User: The target is a 4'-phosphopantetheinyl transferase domain-containing protein from Streptomyces.

Target sequence: MIPAPASGAAVTRLHTEAAPGVWVVVEPVSTPADDSAGLTPHDLAAAEHLPEWRARELLAARRALRRLLAAHFPQARHAPVAYTDRGAPRLEDLPRLGISVSHDGGTVAACAALDHAVGVDLQHPPDTVSDGMLRRCAKTHTERLAHLPMAARTREFAWLWTVREAIVKADGTGLAGGLWTADITPYSRHGASGRHRWVSLREQSPIPLSCAYAPLSAPTPSVERPLENDSE

Starting minibinder: MRDYDFDDPEEAFEDFLEDVRGVDDYDELVEELAEFLYALEHADDDDFEEDESRREYFRRPARKSVDWIWNRLRR

The two are predicted to dock like this:
Amino acid sequence: MIPAPASGAAVTRLHTEAAPGVWVVVEPVSTPADDSAGLTPHDLAAAEHLPEWRARELLAARRALRRLLAAHFPQARHAPVAYTDRGAPRLEDLPRLGISVSHDGGTVAACAALDHAVGVDLQHPPDTVSDGMLRRCAKTHTERLAHLPMAARTREFAWLWTVREAIVKADGTGLAGGLWTADITPYSRHGASGRHRWVSLREQSPIPLSCAYAPLSAPTPSVERPLENDSE
Amino acid sequence: MRDYDFDDPEEAFEDFLEDVRGVDDYDELVEELAEFLYALEHADDDDFEEDESRREYFRRPARKSVDWIWNRLRR
């Protein structure tokens, strides 16, 4: 009889320095929780009010983050995760250590960098992509992608999309703002958009995966910050 | 679903946030966001009929984005 097929989905694990000082970890949600010493009581509490499927994803992403922090920023490995008023995650009392997490299709990613705002996104290619979404994502490159077979089109769409999502996350503005402003050339491995630089991990990840980062403002030396100084 | 002004996406999003401010069920928020994202993508399309396969298509991006709203509403 026909032999059983080979495993249909590769398990993606990654631990890499995407750019100098910018670390990325990727692992399955199913990764065993045998290292519960990495999760903090705040991590566990954050999951308490979520449906079970989301709680598993949240804790898996937090475990990946804690592993990354233990390896590269051990002073931060237990810092509670909080959220800005725009919903972006940050570490309490460590405002200069940027963090980001992402999840898709049973896989999670975490990213961190000192003195940078960061964003990470991974996304399995969708089965299809609408003409409107392709135009938003690919902009002046839309016709290049539109002529590809569907599988290649949706795969490159997902790569471009992960860059845009990572930039928005690094900017910290949520669903509003400049998601559509970046000029991202298909098949590129890195680039820049305004203050943000980005890397697409095409050689390291079978799943579309990108991160973005921008330097934080320099700390104000030895002078108290003005109460109403919001511009940097 | 409320009739949002998608000619001004930022205002539409802020109106959406106000509409879901009382939602305390995560899965309900995912469904509301999926409907909002579907309407946003098809704002200029008079063919507005929902079907289940199209709603499922937007549940996935909603699940990826919902935490931005969920965490904002719970501050």
């Amino acid at each position: 009889m026909i032999p059983a097929p080979a495993s249909g989905a590769a398990v993606t694990r990654l631990h890499t320095e995407a750019a100098p000082g910018v670390w990325v970890v990727v692992e399955p949600v199913s990764t065993p929780a045998d290292d519960s010493a990495g999760l903090t009581p705040h991590d566990l509490a954050a999951a308490e009010h979520l449906p079970e499927w989301r709680a598993r994803e949240l804790l898996a992403a937090r475990r990946a983050l804690r592993r990354l922090l233990a390896a590269h920023f051990p002073q931060a490995r237990h810092a509670p995760v909080a959220y800005t008023d725009r919903g972006a995650p940050r570490l309490e009392d460590l405002p200069r250590l940027g963090i980001s997490v992402s999840h898709d299709g049973g896989t999670v990613a975490a990213c961190a960098a000192l003195d940078h705002a960061v964003g990470v996104d991974l996304q399995h290619p969708p089965d299809t992509v609408s003409d409107g979404m392709l135009r938003r994502c690919a902009k002046t490159h839309t016709e290049r992608l539109a002529h590809l077979p569907m599988a290649a089109r949706t795969r490159e769409f997902a790569w471009l999309w992960t860059v845009r999502e990572a930039i928005v996350k690094a900017d910290g503005t949520g669903l509003a703002g400049g998601l559509w402003t970046a000029d991202i050339t298909p098949y590129s491995r890195h680039g820049a958009s305004g203050r943000h630089r980005w890397v697409s991990l095409r050689e390291q990840s079978p799943i579309p995966l990108s991160c973005a980062y921008a330097p934080l403002s320099a700390p104000t030396p030895s002078v108290e910050r003005p109460l109403e100084n919001d511009s940097e | 679903m409320r009739d949002y002004d998608f000619d001004d996406p930022e205002e539409a999003f802020e109106d959406f946030l106000e509409d879901v401010r009382g939602v305390d069920d995560y899965d309900e928020l995912v469904e509301e966001l999926a409907e909002f994202l579907y309407a946003l993508e098809h704002a200029d399309d008079d063919d507005f009929e929902e079907d289940e396969s199209r709603r499922e298509y937007f549940r996935r991006p909603a699940r990826k984005s919902v935490d931005w709203i969920w965490n904002r509403l719970r501050r």

All structures and binding outcomes here are computed from models of the complex, not measured.

Binder R63 touches target W53 and H103, W68 lies against target G87, A88 and K169, and W70 meets target L50. Do R63L, W68T and W70A together reduce affinity?

Expert: Yes, predicted affinity falls sharply, so the starting design remains the incumbent. The variant has no reliable placement. Shrinking these large side chains probably removes supporting surface, though the blame can't be divided.

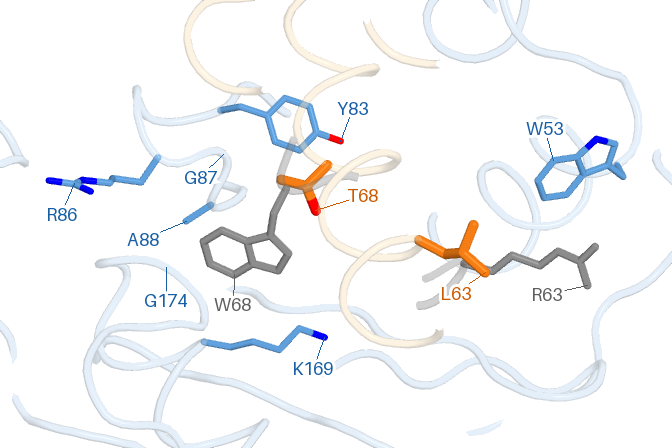
W68T and R63L near target W53, G87 and K169, with old side chains gray, new ones orange and target residues blue. Throughout, dashed lines are the polar contacts of just the one model drawn; only those that persist from model to model count as bonds in the text.

User: Binder R75 rests on target T84 and D85. Which binds more strongly, R75M or the incumbent?

Expert: Neither; they look equivalent in the models, and the incumbent stays. Methionine still touches target D85, suggesting that this terminal position needs no charge.

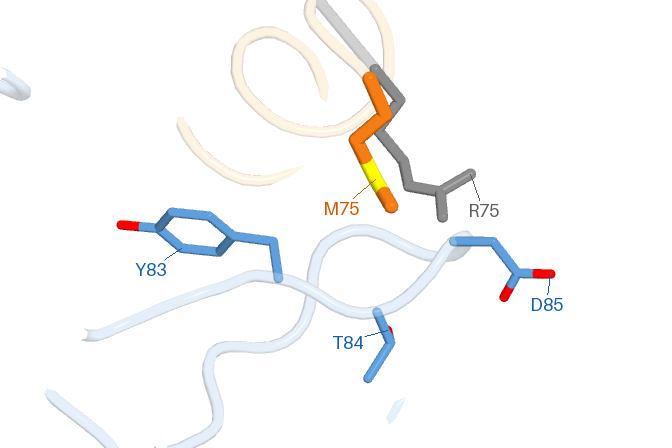
R75M beside target T84 and D85.

User: Binder E10 grazes target G177, and R60 forms a salt bridge with target D104. Do E10D, R60E and R63H push affinity up or down?

Expert: Down, by prediction, so they are dropped. The pose is uncertain, but an acid facing target D104 could turn attraction into repulsion. The other mutations may also contribute.

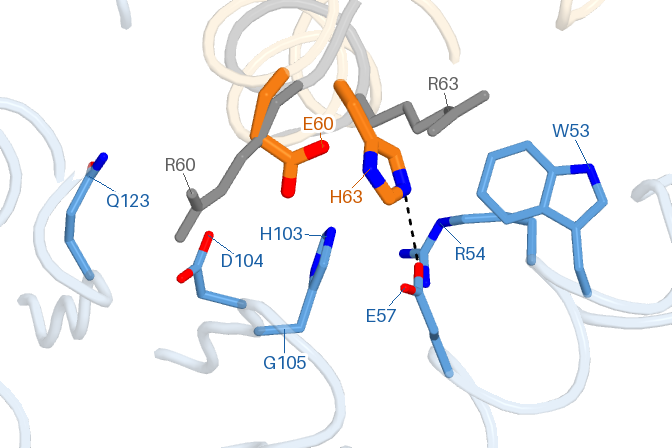
R63H and R60E near target W53, H103 and D104.

User: Binder Y26 covers target L50, P51, W53 and R54, and hydrogen-bonds to that arginine. Does Y26L undermine the incumbent?

Expert: No, it is predicted to keep pace, without replacing it. Leucine retains target P51, W53 and R54, while binder V30 gains target W53. Nonpolar coverage apparently suffices without the hydrogen bond.

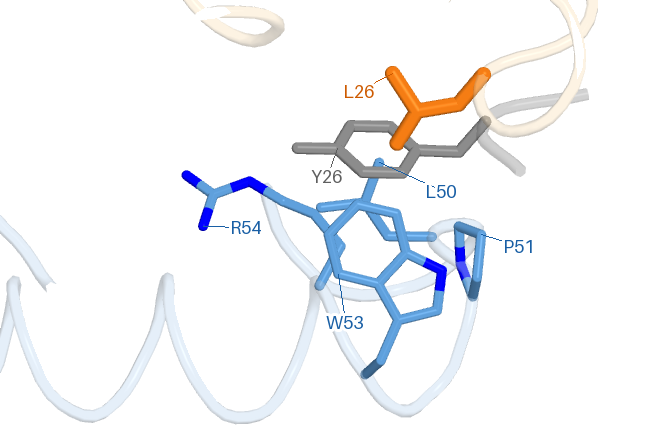
Y26L against target L50, P51, W53 and R54.

User: Do E10L, R63F and R75N, at the positions near target G177, W53 and D85 respectively, reduce affinity?

Expert: Yes, computed affinity drops steeply, and they are discarded. No dependable pose emerges to explain it. Binder R75 has already tolerated methionine, so losing its charge seems an unlikely cause.

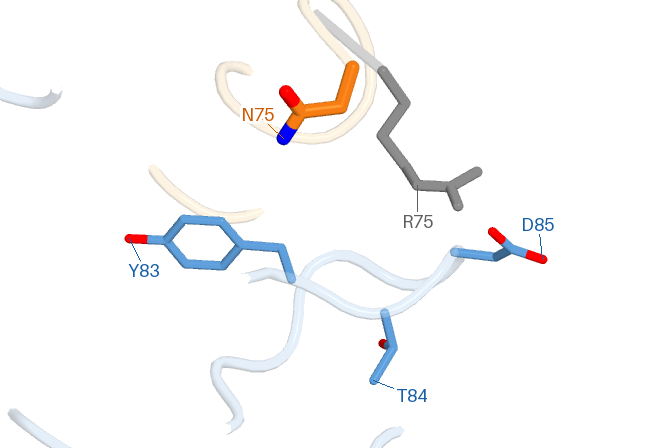
R75N near target Y83, T84 and D85.

User: Binder R60 pairs with target D104, W68 covers the target's G87 region, and R75 touches target D85. How does R60K, W68Y and R75K rank against the incumbent?

Expert: Level in the predictions, so the incumbent stands. K60 keeps the salt bridge, K75 forms one with target D85, and Y68 retains target G87, A88 and K169. Preserving charge and aromatic character probably explains the tolerance.

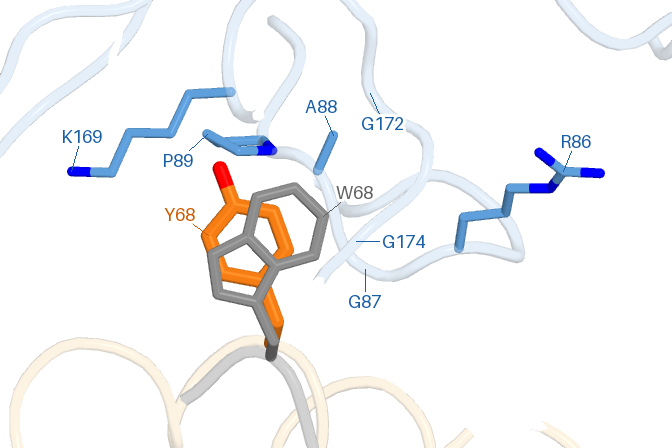
W68Y beside target G87, A88 and K169.

User: Binder Y26 and D27 hydrogen-bond to target R54 and W53 respectively, and N71 touches target Y83. Which way do Y26F, D27E and N71G move affinity?

Expert: Down, the models suggest, and they aren't kept. The binder's position is unresolved. Glycine may loosen the third helix; the missing hydroxyl is a weaker suspect, since Y26L lacks it too.

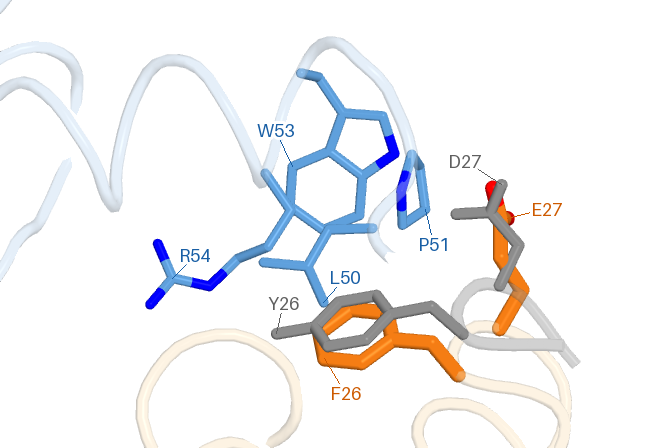
Y26F and D27E near target P51, W53 and R54.

User: Do E10A, near target G177, and Y26F and R63M, both at target W53, undermine the incumbent?

Expert: Yes, predicted binding weakens, without a trustworthy pose, so they are dropped. Every variant replacing binder R63 so far fares worse, although always with other mutations aboard.

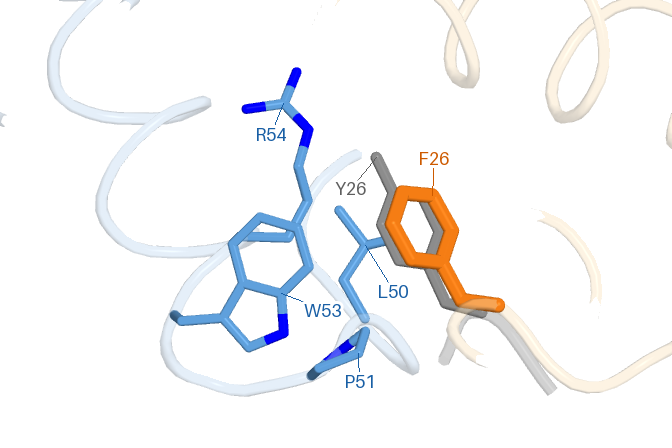
Y26F near target L50, P51, W53 and R54.

User: Binder F13 rests on target L175, S65 only brushes it, and S53 has no lasting contact. Do F13V, S53A and S65R reduce affinity?

Expert: No, predicted affinity increases, and this variant becomes the incumbent. The pose shifts. V13 touches target L175 and A176, while R65 lies along target L175 and forms a salt bridge with target E165. A53 still makes no lasting contact. Binder P9 gains target A176, and binder E10 pairs with target R86. Closer seating and new charge pairs plausibly help, but no mutation can be credited alone.

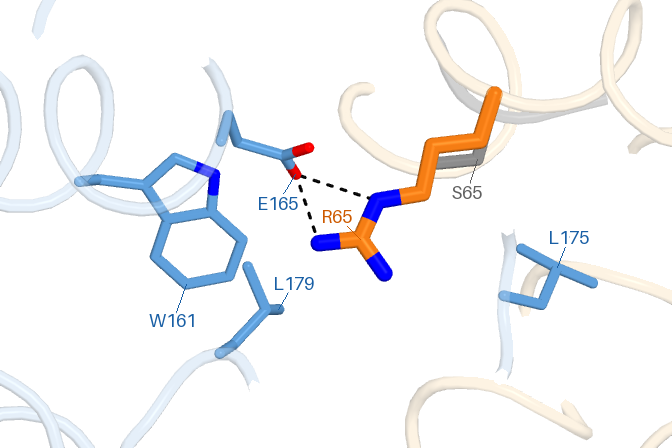
S65R near target E165, L175 and L179.

User: Binder K64 pairs with target D121 and hydrogen-bonds to the target's L122 backbone. Which binds more strongly, K64Y or the incumbent?

Expert: They are predicted to be equivalent, so lysine stays. Tyrosine hydrogen-bonds to target S102, D121 and the H103 and L122 backbone, perhaps compensating for the lost salt bridge.

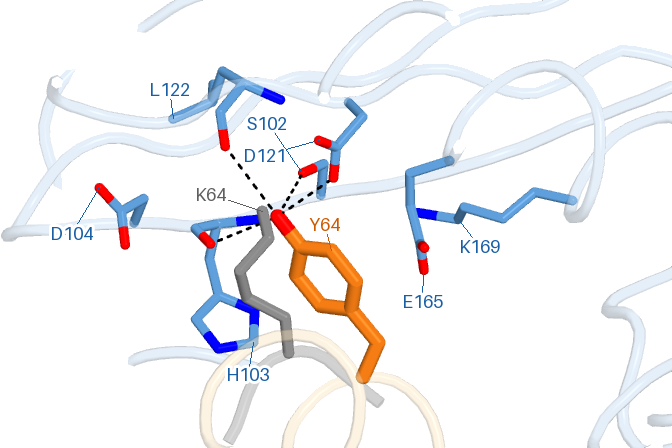
K64Y among target S102, H103, D121 and L122.

User: Binder V13 and L33 touch target L175, and F48 skims target S130. Do V13F, L33F and F48Y push affinity up or down?

Expert: Down in the models, so the incumbent holds. Both new phenylalanines reach target L175, and Y48 has no stable contact. Binder P9 loses target A176 and binder I69 loses target L175, suggesting that the added bulk crowds this loop.

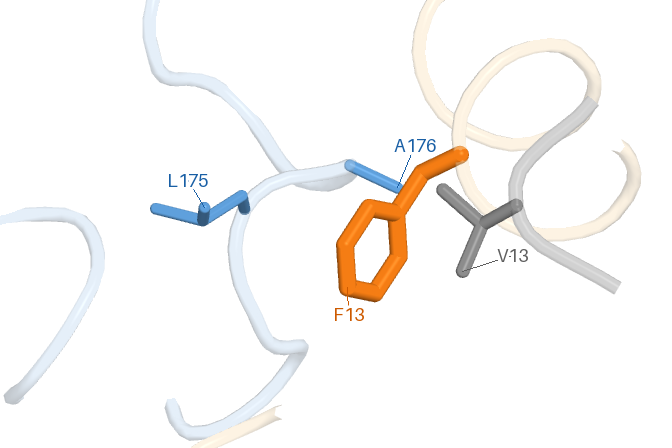
V13F beside target L175 and A176.

User: Binder Y57 touches target M133, R63 touches target W53, and R65 pairs with target E165. Do Y57S, R63E and R65A undermine the incumbent?

Expert: Yes, computed binding weakens, and they are rejected. No convincing pose forms. Losing an aromatic ring, losing a salt bridge and reversing a charge could each contribute.

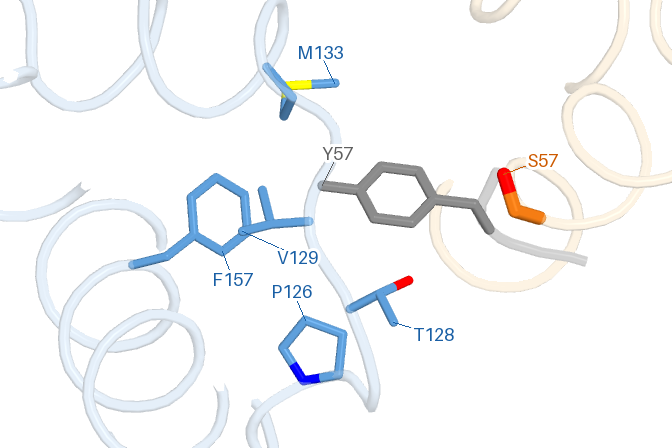
Y57S near target P126, M133 and F157.

User: Binder V13 and L33 flank target L175, while D47 grazes target D131 and G132. Do V13W, L33A and D47N reduce affinity?

Expert: Yes, predicted affinity decreases, so none is kept. W13 touches target L175 but misses A176, and A33 and N47 make no persistent contact. Binder P9 again loses target A176, hinting that a large ring at position 13 holds the first helix away.

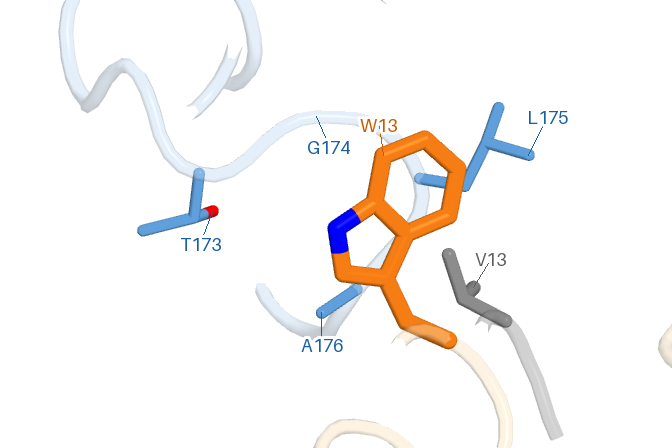
V13W beside target L175 and A176.

User: Binder F58 lies against target M133. How does F58M rank against the incumbent?

Expert: About equal in predicted strength, and phenylalanine stays. Methionine only brushes target W161, so the ring's contact with target M133 seems dispensable at this stage.

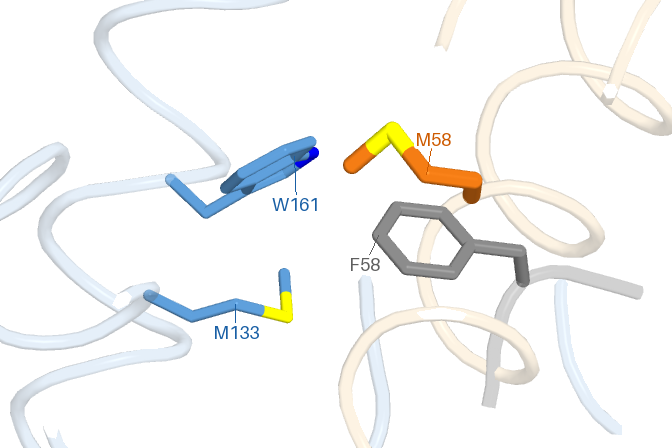
F58M near target M133 and W161.

User: Binder N71 now has no consistent target contact. Does N71M move affinity up or down?

Expert: Neither direction, by prediction, so the incumbent remains. Methionine reaches target Y83, but that added contact apparently contributes little.

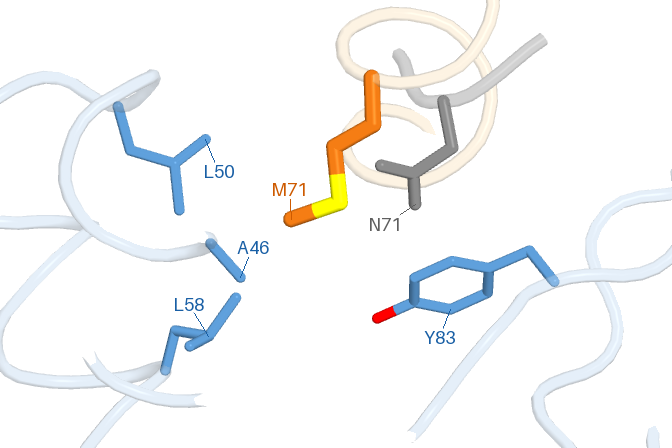
N71M near target L50 and Y83.

User: Binder R54 also lacks a lasting target contact. Does R54D undermine the incumbent?

Expert: No, it builds on it with a large predicted gain, and becomes the incumbent. Aspartate hydrogen-bonds to target S130 and touches target M133. Binder D44 now forms a salt bridge with target R136, which binder D45 also contacts. Replacing a long positive side chain with a short acid probably lets this region settle against the target's arginine-bearing helix.

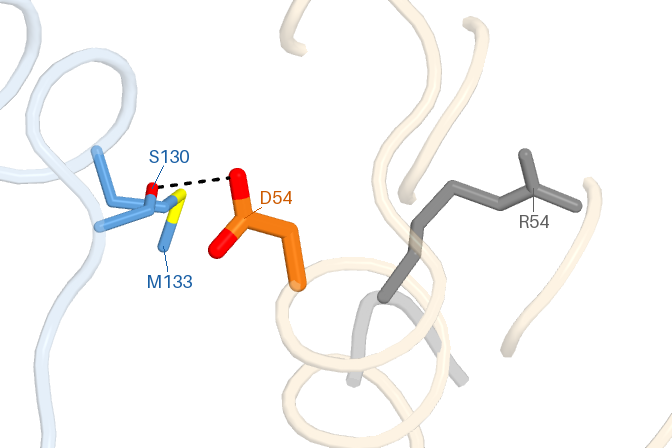
R54D near target S130 and M133, with the old binder laid onto the new pose.

User: Binder Y57 now hydrogen-bonds to target Q123 and sits against target P126, F157 and W161. Does Y57F reduce affinity?

Expert: No, modelled affinity rises, and the mutation is carried forward. Phenylalanine touches the same residues, while binder K64 takes up a hydrogen bond to target Q123 and binder D54 gains one to the target's S130 backbone. This largely nonpolar pocket probably suits a ring with no hydroxyl to accommodate.

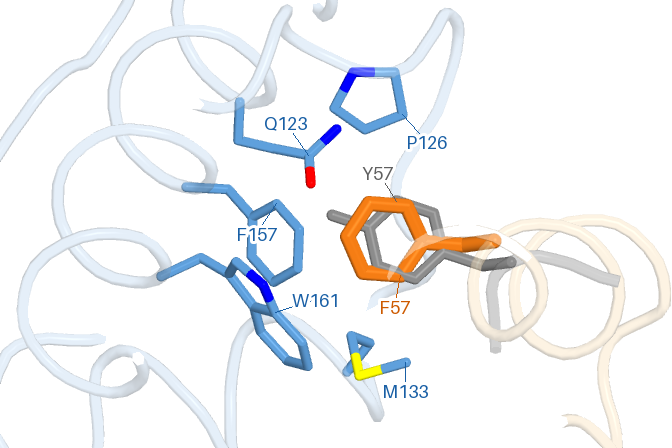
Y57F among target Q123, P126, F157 and W161.

User: Which design is best overall?

Expert: The one carrying F13V, S53A, R54D, Y57F and S65R. It is predicted to bind far better than the start, with a confidently modelled interface.

Final sequence: MRDYDFDDPEEAVEDFLEDVRGVDDYDELVEELAEFLYALEHADDDDFEEDEADREFFRRPARKRVDWIWNRLRR

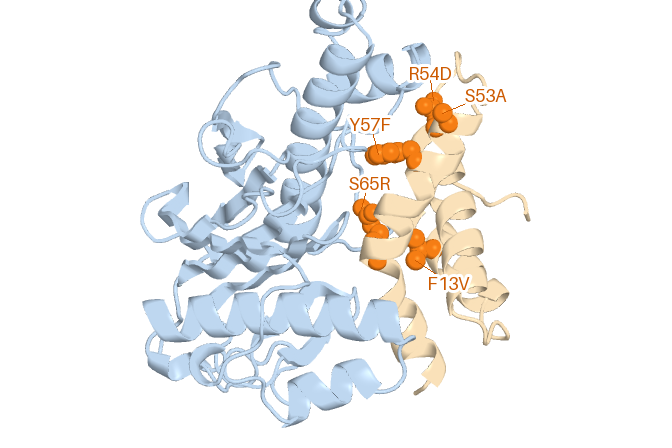
The final complex, with the target pale blue, the binder pale orange and changed side chains as orange spheres.

User: What does this target want from a binder?

Expert: The predictions most clearly favor aspartate at binder 54, beside target S130, and phenylalanine at binder 57, against target P126, F157 and W161. Binder D44 and D45 complement target R136 and R135.

Along the third helix, they favor positive side chains at binder 60, 63 and 65, near target D104, E57 and E165 respectively, and an aromatic at 68 over target G87, though that evidence comes from combined mutations. Binder 64 accepts lysine or tyrosine at target D121. Around target L175, they favor moderate nonpolar residues, binder V13 and L33, while binder 26 takes tyrosine or leucine against target W53.

They argue against arginine at binder 54 and, more tentatively, against large rings at 13, acids at 60 and replacing R63. Extra contacts alone, as with N71M, need not improve predicted binding.